Q: The target is a DinB family protein from bacteria. Target sequence: MSKEWIVKAMDMAFQEGKGLWADSLVDVIKDLTSEQAKWKPEGKDINSIWEIVNHIISGKKFILSALEGKKPTYQEEKGEGVSWEDTVKQLKDTHEKIMSLLKEKSINLDDKIPEEDSTWGEMLFGVLAHDCYHLGQIVILRGLQGIE
Starting binder sequence: SRELIKKARYAAFANLAYIVVEGGPDTPEEFKAYLKLIVKIMAKKSNKVTDEDIERTAEEALEKFQEYSDGKISKEELVKRLEEILDPFLDAML

Backbone model:
Amino acid sequence: MSKEWIVKAMDMAFQEGKGLWADSLVDVIKDLTSEQAKWKPEGKDINSIWEIVNHIISGKKFILSALEGKKPTYQEEKGEGVSWEDTVKQLKDTHEKIMSLLKEKSINLDDKIPEEDSTWGEMLFGVLAHDCYHLGQIVILRGLQGIE
Amino acid sequence: SRELIKKARYAAFANLAYIVVEGGPDTPEEFKAYLKLIVKIMAKKSNKVTDEDIERTAEEALEKFQEYSDGKISKEELVKRLEEILDPFLDAML
């Protein structure tokens, strides 16, 4: 798998209108109100769409720190005091920083990430798969609210 | 809500299936590693899925990918078979 291939695939799964066979991540959140994003089904202990997006941001920030040459520590994004609109902006900004660094840096996908058990290729594919998995959860939560 | 689950499965896997079919992994080992990662992510909230289940599922998916690479099945058949192989793990998405 080439770096150019994984970068294209990561962006296709994320960016508005770029999903080939299904909607992208941005497509399923861009028109939600804050009320729809914070909604939870009654009697269930599951994350809202807003909480899922904050969780996605947390994973992307971890990868971003690793790409910046820092020793990343995982910290769950709480989103306290941040509007839904700014949460979506933060998601997009974080993704674009990752894409920019991947295009700019000379990364060998077969190299192990320092202090991790995975290669860069495995980590980047993991980010892509993570986005797709959570996209599915968001689609379920949209459907439970009657949102197309 | 069975149709909603099907829609969610399609949304989660259509772009991944496209990536796998259009030449993502270079080797059988790379393909299997990526499939195992997908299954681990999908089974995250399940305490019933074992490492052995994940390994077996990745091996089944790898077999279908090799059949496709050998020209024995079409691209459309590969996607259908990958969806079927991964289907038991989609029910745990919530």
Every structure and outcome discussed here is computed, judged from predicted complexes at the binding interface, not measured. The first variant changes a loop residue just after helix 1. Does p.Gly23Val give this binder better affinity for the target than the running best, here the starting design, has?

A: No, poorer predicted affinity, by a plain margin. Gly23 only grazes the target's Trp5. The model finds no dependable placement for Val23, so the contacts don't explain the loss. The starting design stays the running best.

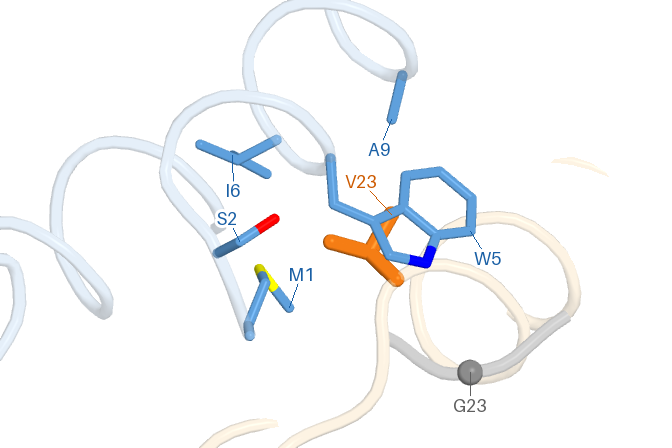
Close-up of p.Gly23Val laid onto the earlier design's pose, with the old side chain gray, the new one orange and target residues, including Trp5 and Ala9, blue. Here and below, any dashes link polar atoms that lie close in one sampled model; the discussion ignores those that don't recur across predictions.

Q: What's the effect of p.Leu4Asp + p.Ala14Leu + p.Asn15Ser, all on helix 1, on predicted binding to the target?

A: Negative, and plainly so. In the running best, Leu4 lies against the target's Ile140, Gly143 and Leu144, Ala14 against its Trp21, and the Asn15 side chain hydrogen-bonds to the backbone of its Leu20 and Trp21. None of the replacements is placed reliably. Putting a charged aspartate where leucine met a greasy patch probably doesn't help, but the three mutations can't be separated. The starting design is kept.

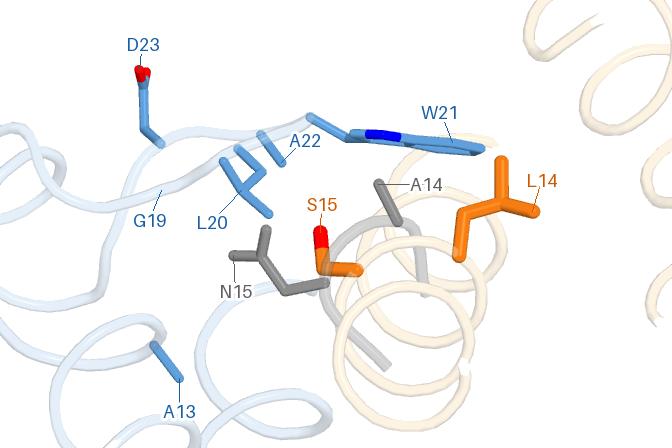
Close-up of p.Ala14Leu and p.Asn15Ser near the target's Leu20, Trp21 and Ala22.

Q: Is p.Leu37Met, on helix 2, expected to be affinity-enhancing or affinity-reducing?

A: Expected to be neither; the two designs come out about equal. Leu37 touches the target's Gly126, while Met37 reaches Glu122 and Phe125 as well. Binder Val20 gains Phe125, but Tyr18 loses Met12. Both side chains are hydrophobic and similar in size, which may be why little changes. The running best is still the starting design.

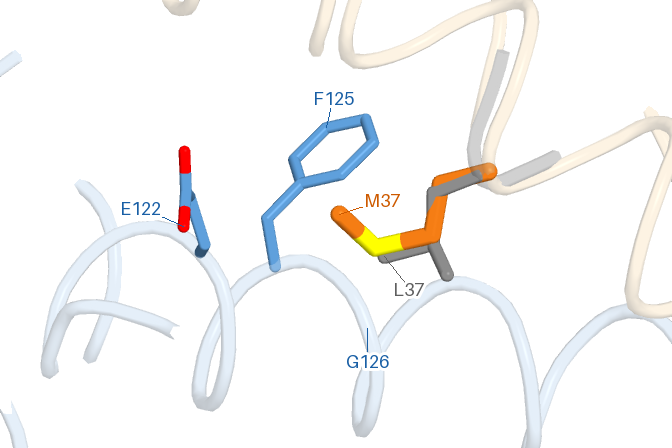
Close-up of p.Leu37Met with the target's Glu122, Phe125 and Gly126.

Q: Does p.Ile19Val, on helix 1, give this binder better affinity for the target than the running best has?

A: Yes, better predicted affinity, by a large margin. Val19 keeps all of Ile19's contacts with the target's Trp5, Ala9 and Leu128, and its backbone now hydrogen-bonds to Trp5. Nearby, Tyr18 gains Trp5 and Val20 gains Phe125. The likely reason is that the slightly smaller side chain lets the helix sit closer. This variant becomes the running best.

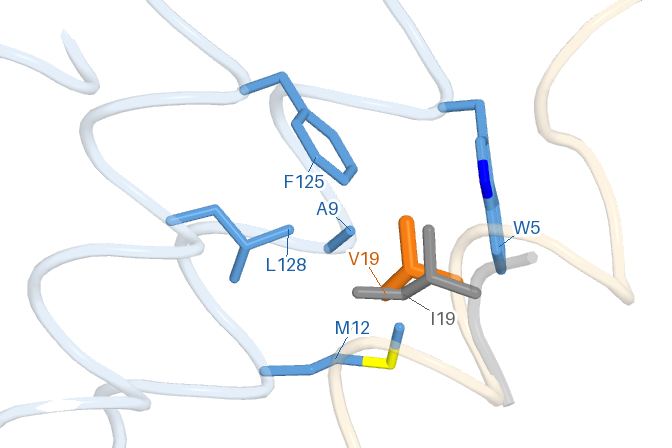
Close-up of p.Ile19Val with the target's Trp5, Ala9 and Leu128.

Q: With Val19 in place, the loop mutation can be asked about again. What's the effect of p.Gly23Val on predicted binding to the target?

A: Negative, again plainly. Val23 does pack on the target's Trp5, which Gly23 hardly met. But Tyr18 and Glu22 lose their packing on that same tryptophan, and the Val19 backbone loses its hydrogen bond to it. The added bulk probably crowds its neighbors. The Val19 design remains the running best.

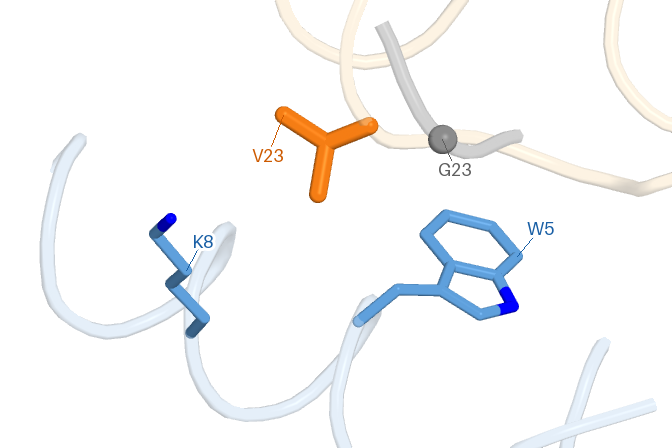
Close-up of p.Gly23Val with the target's Trp5 and Lys8.

Q: Is p.Asn15Lys, on helix 1, expected to be affinity-enhancing or affinity-reducing?

A: Expected to be reducing, and strongly. The Asn15 side chain hydrogen-bonds to the backbone of four target loop residues, Leu20 to Asp23, and packs on Ala22. Lys15 has no reliable placement. Lysine is longer and charged, so it probably can't fill the small polar role asparagine plays. The running best is unchanged.

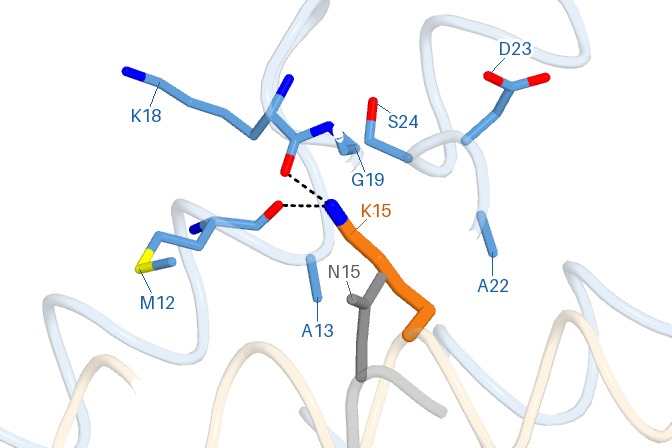
Close-up of p.Asn15Lys with the target's Ala22, Asp23 and Ser24.

Q: Does p.Leu37Met, now made alongside Val19, give this binder better affinity for the target than the running best has?

A: Yes, better predicted affinity, by a plain margin. Met37 itself keeps the target's Glu122 but gives up Phe125. The gains are next door, where binder Tyr34 now packs on Gly121 and Glu122; Leu16 loses Cys132. Perhaps the flexible methionine leaves Tyr34 more room. The design with Val19 and Met37 is the new running best.

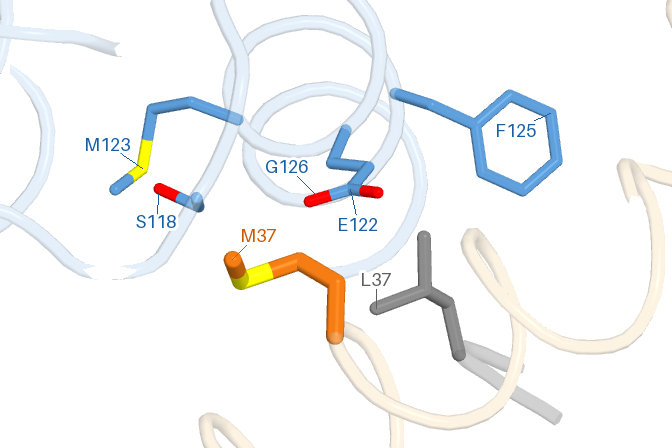
Close-up of p.Leu37Met with the target's Glu122, Met123 and Phe125.

Q: What's the effect of p.Val79Leu, on helix 4, on predicted binding to the target?

A: Negative, by a plain margin. Leu79 still packs on the target's Trp21, as Val79 does, so the contact itself survives. Elsewhere Tyr34 loses Gly121 and Glu122, and Met42 loses Tyr133, while Lys44 gains Tyr133. The larger side chain may nudge the binder out of position. The running best stays.

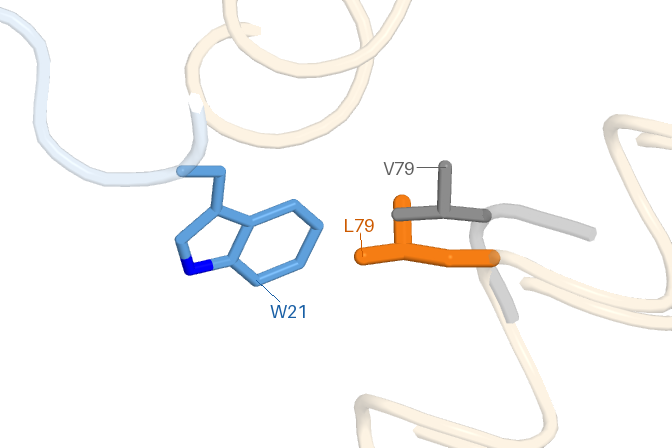
Close-up of p.Val79Leu beside the target's Trp21, with the old binder laid onto the new pose.

Q: Is p.Leu16Phe, on helix 1, expected to be affinity-enhancing or affinity-reducing?

A: Expected to be reducing, by a large margin. Leu16 nestles against the target's Phe125, Leu128 and Ala129. Phe16 makes only glancing contact with Leu128 and Cys132, and Val19's backbone loses its hydrogen bond to Trp5. The bulkier ring probably doesn't fit the space leucine fills. The running best stays.

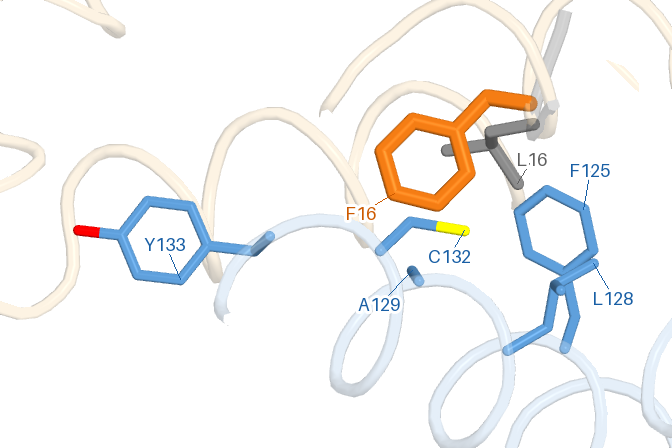
Close-up of p.Leu16Phe with the target's Phe125, Leu128 and Ala129.

Q: Does p.Arg9Phe + p.Asn15Lys + p.Met42Leu, two mutations on helix 1 and one on helix 2, give this binder better affinity for the target than the running best has?

A: No, much poorer predicted affinity. Arg9 has no steady contact with the target, Asn15 holds the backbone of Leu20 to Asp23, and Met42 packs on Ala129 and Tyr133. No new side chain is placed reliably. p.Asn15Lys was strongly unfavorable alone, so it may account for much of this; the other two remain unresolved. The running best is unchanged.

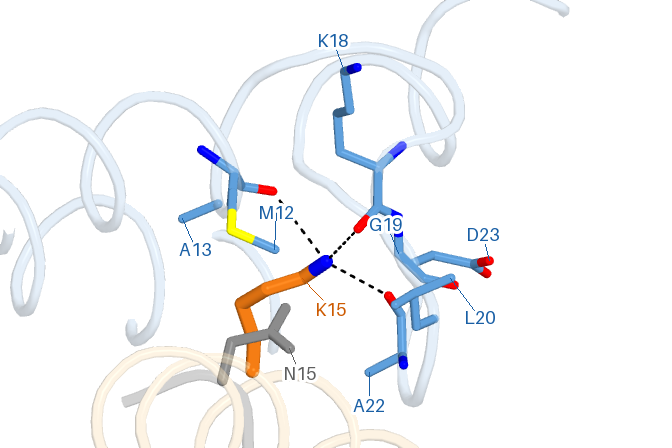
Close-up of p.Asn15Lys with the target's Leu20, Ala22 and Asp23.

Q: What's the effect of p.Asn15Lys + p.Gly23Val + p.Tyr34Leu, on helix 1, the loop and helix 2, on predicted binding to the target?

A: Negative, by a large margin. The whole binder shifts. Lys15 finds new contacts, including the target's Ala22 and Asp23, and Val23 packs on Trp5. Leu34, though, loses Tyr34's contacts with Met1, Gly121 and Glu122, and Leu16 loses Phe125 and Ala129. A new salt bridge from binder Lys7 to the target's Glu148 doesn't make up for it. The blame can't be divided here, and the running best stays.

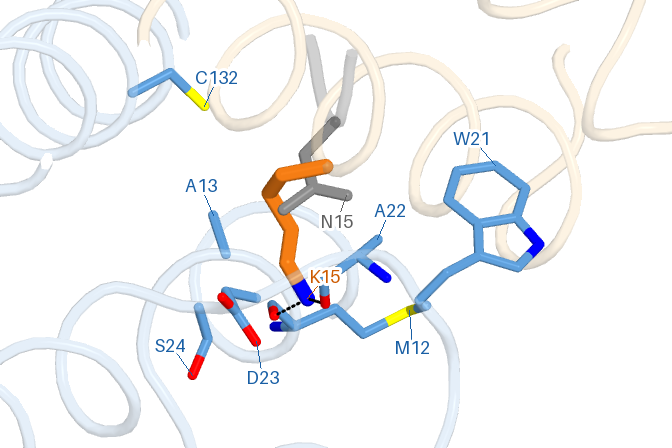
Close-up of p.Asn15Lys with the target's Met12, Ala22 and Asp23.

Q: Is p.Ala8Val + p.Asn15Lys + p.Gly23Val, two helix 1 mutations and the loop one, expected to be affinity-enhancing or affinity-reducing?

A: Expected to be reducing, strongly. Ala8 packs on the target's Gly136, Val139 and Ile140, but none of the three new side chains settles into a trustworthy position. The lysine and the loop valine were each unfavorable alone; what Val8 adds can't be told. The running best is kept.

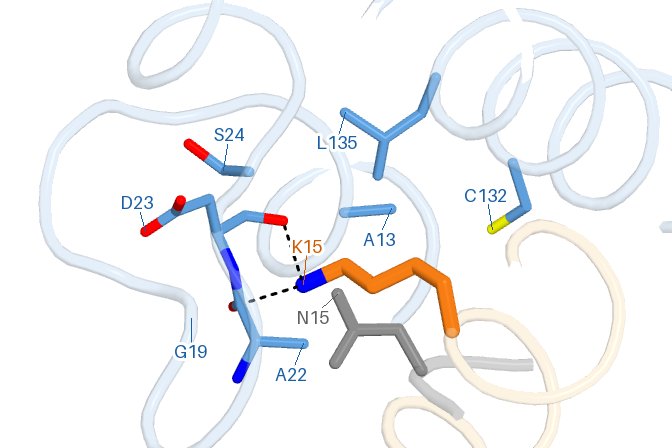
Close-up of p.Asn15Lys with the target's Ala22, Asp23 and Ser24.

Q: Does p.Phe13Asn, on helix 1, give this binder better affinity for the target than the running best has?

A: No, much poorer predicted affinity. Neither Phe13 nor Asn13 holds a steady contact with the target, though Val19 loses its packing on Trp5. The contacts hardly explain so large a drop; swapping a hydrophobic ring for a polar side chain may disturb the helix's surroundings. The running best stays.

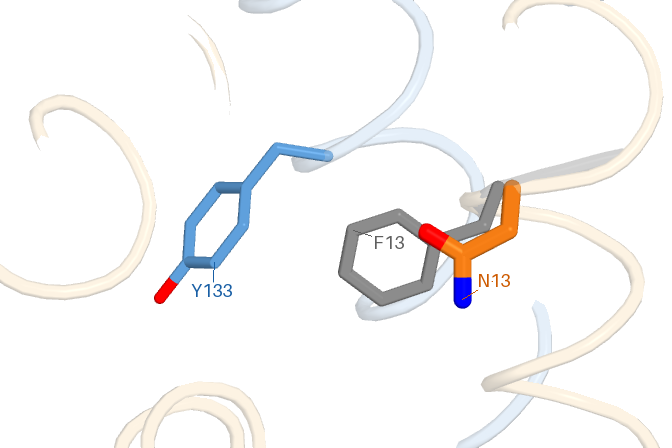
Close-up of p.Phe13Asn near the target's Tyr133.

Q: What's the effect of p.Ala12Arg + p.Ile38Phe + p.Asp91Val, on helices 1, 2 and 4, on predicted binding to the target?

A: Positive, by a plain margin. Arg12 packs on the target's Tyr133, which Ala12 only brushed, and its backbone hydrogen-bonds to that residue's backbone. Phe38 trades Phe125 for Ala129 and His130. Val91 gives up the backbone hydrogen bond Asp91 made to Tyr133. Longer and larger side chains probably cover more of the target, but the credit can't be split among the three. This variant is the new running best.

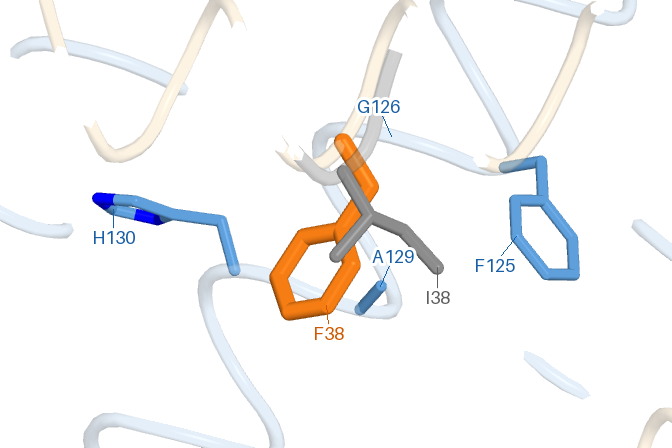
Close-up of p.Ile38Phe with the target's Phe125, Ala129 and His130.

Q: Is p.Tyr34Leu, on helix 2 and now made alone, expected to be affinity-enhancing or affinity-reducing?

A: Expected to be reducing, by a large margin. Tyr34 spans the target's Met1, Gly121, Glu122 and Phe125; Leu34 keeps only Phe125. Binder Pro25 and Asp26 also lose their contacts with Met1. Leucine is smaller and lacks the aromatic ring, which probably leaves this patch uncovered. The running best stays.

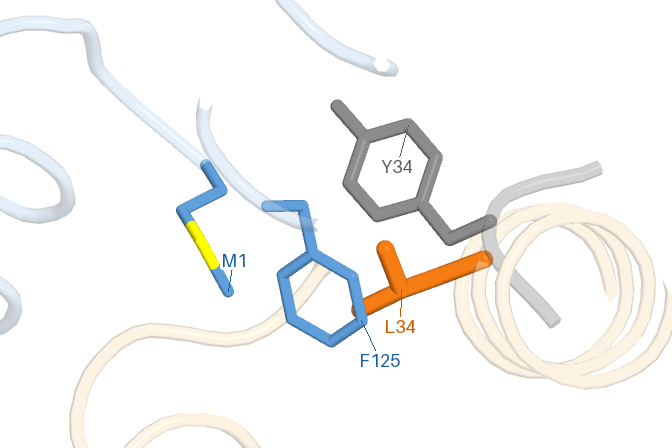
Close-up of p.Tyr34Leu with the target's Met1 and Phe125, the old binder laid onto the new pose.

Q: Does p.Ala8Val + p.Gly23Val + p.Val79Leu, on helix 1, the loop and helix 4, give this binder better affinity for the target than the running best has?

A: No, much poorer predicted affinity. Val8 keeps the target's Ile140 but loses Val139, Val23 gains Trp5, and Leu79 loses Trp21. Tyr10 also comes away from Trp21, and Tyr18 from Trp5. Added bulk at three places probably disturbs the fit, though no single mutation can be blamed. The running best is unchanged.

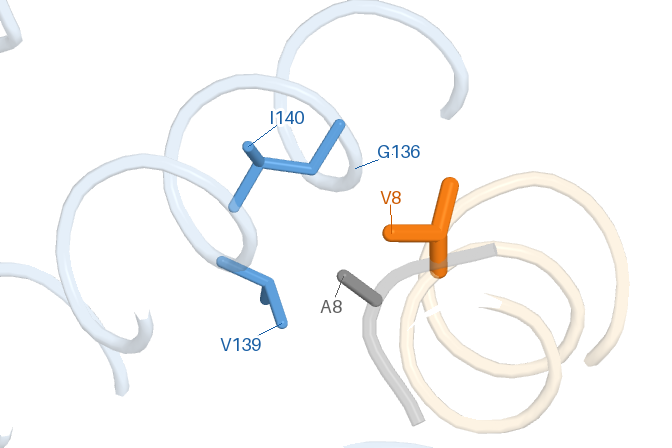
Close-up of p.Ala8Val with the target's Gly136, Val139 and Ile140.

Q: What's the effect of p.Arg12Ala, which restores the original helix 1 residue, on predicted binding to the target?

A: Negative, by a plain margin. Ala12 loses both the packing on the target's Tyr133 and the backbone hydrogen bond to it. Tyr10 loses Trp21 and Leu16 loses Cys132, while Ile41 gains Ala129 and Tyr133. Alanine is probably too short to cover Tyr133. This suggests that Arg12 contributes to the running best, which stays.

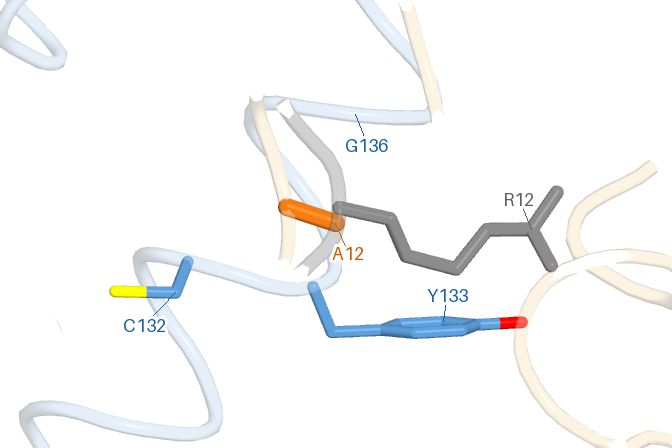
Close-up of p.Arg12Ala with the target's Cys132, Tyr133 and Gly136.

Q: Is p.Gly23Val, made alone on the present running best, expected to be affinity-enhancing or affinity-reducing?

A: Expected to be reducing, this time by a large margin. Val23, Pro25 and Tyr34 all gain packing on the target's Trp5, yet Tyr18 loses it, Phe13 loses Tyr133 and Leu16 loses Cys132. Crowding by the extra side chain again seems the likely reason. The running best is unchanged.

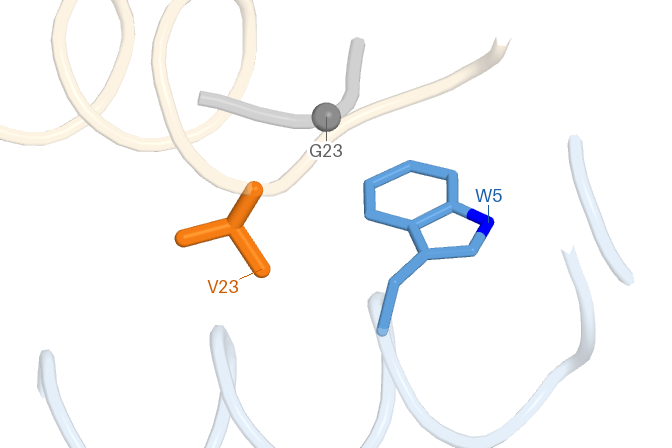
Close-up of p.Gly23Val with the target's Trp5.

Q: Which design is the overall best, then?

A: The one carrying p.Ala12Arg + p.Ile19Val + p.Leu37Met + p.Ile38Phe + p.Asp91Val, predicted to bind far better than the starting design. Whether it really binds is unknown. Final binder sequence: SRELIKKARYARFANLAYVVVEGGPDTPEEFKAYLKMFVKIMAKKSNKVTDEDIERTAEEALEKFQEYSDGKISKEELVKRLEEILDPFLVAML

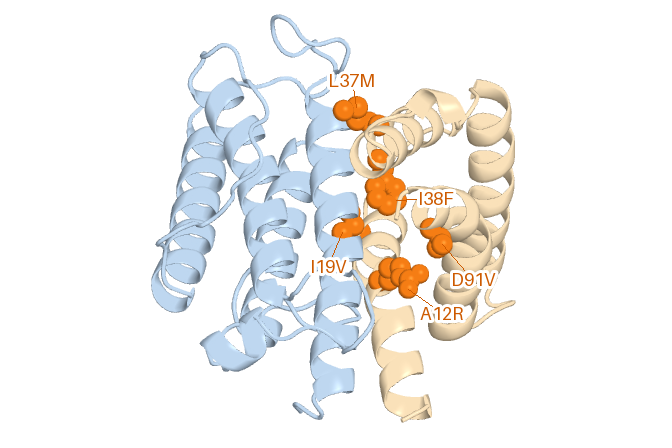
The whole final complex, with the target pale blue, the binder pale orange and the side chains that differ from the start shown as orange spheres.

Q: What does this target want from a binder?

A: The predictions favor a closely fitted helix 1, supported by helix 2. At position 15, they favor asparagine, whose side chain hydrogen-bonds to the backbone of the target's Trp21 to Asp23; lysine is strongly unfavorable there. Position 16 wants leucine rather than bulky phenylalanine, and position 19 a compact valine against Trp5, Ala9 and Leu128. Position 12 favors a long arginine over alanine beside Tyr133. Position 13 favors phenylalanine over asparagine, for reasons the contacts leave unclear.

On helix 2, position 34 needs a broad aromatic tyrosine across Met1, Gly121, Glu122 and Phe125. Methionine at 37 helps once Val19 is present, but made no clear difference before. Phenylalanine at 38 and valine at 91 arrived together with Arg12, so their own worth is untested.

What to avoid is bulk where the fit is already close. Valine at position 23 is unfavorable every time it appears, even when it gains Trp5, and leucine at 79 is worse than valine. Valine at 8 appears only in unfavorable combinations, so its own effect stays open. A new contact is not enough if neighboring residues lose theirs.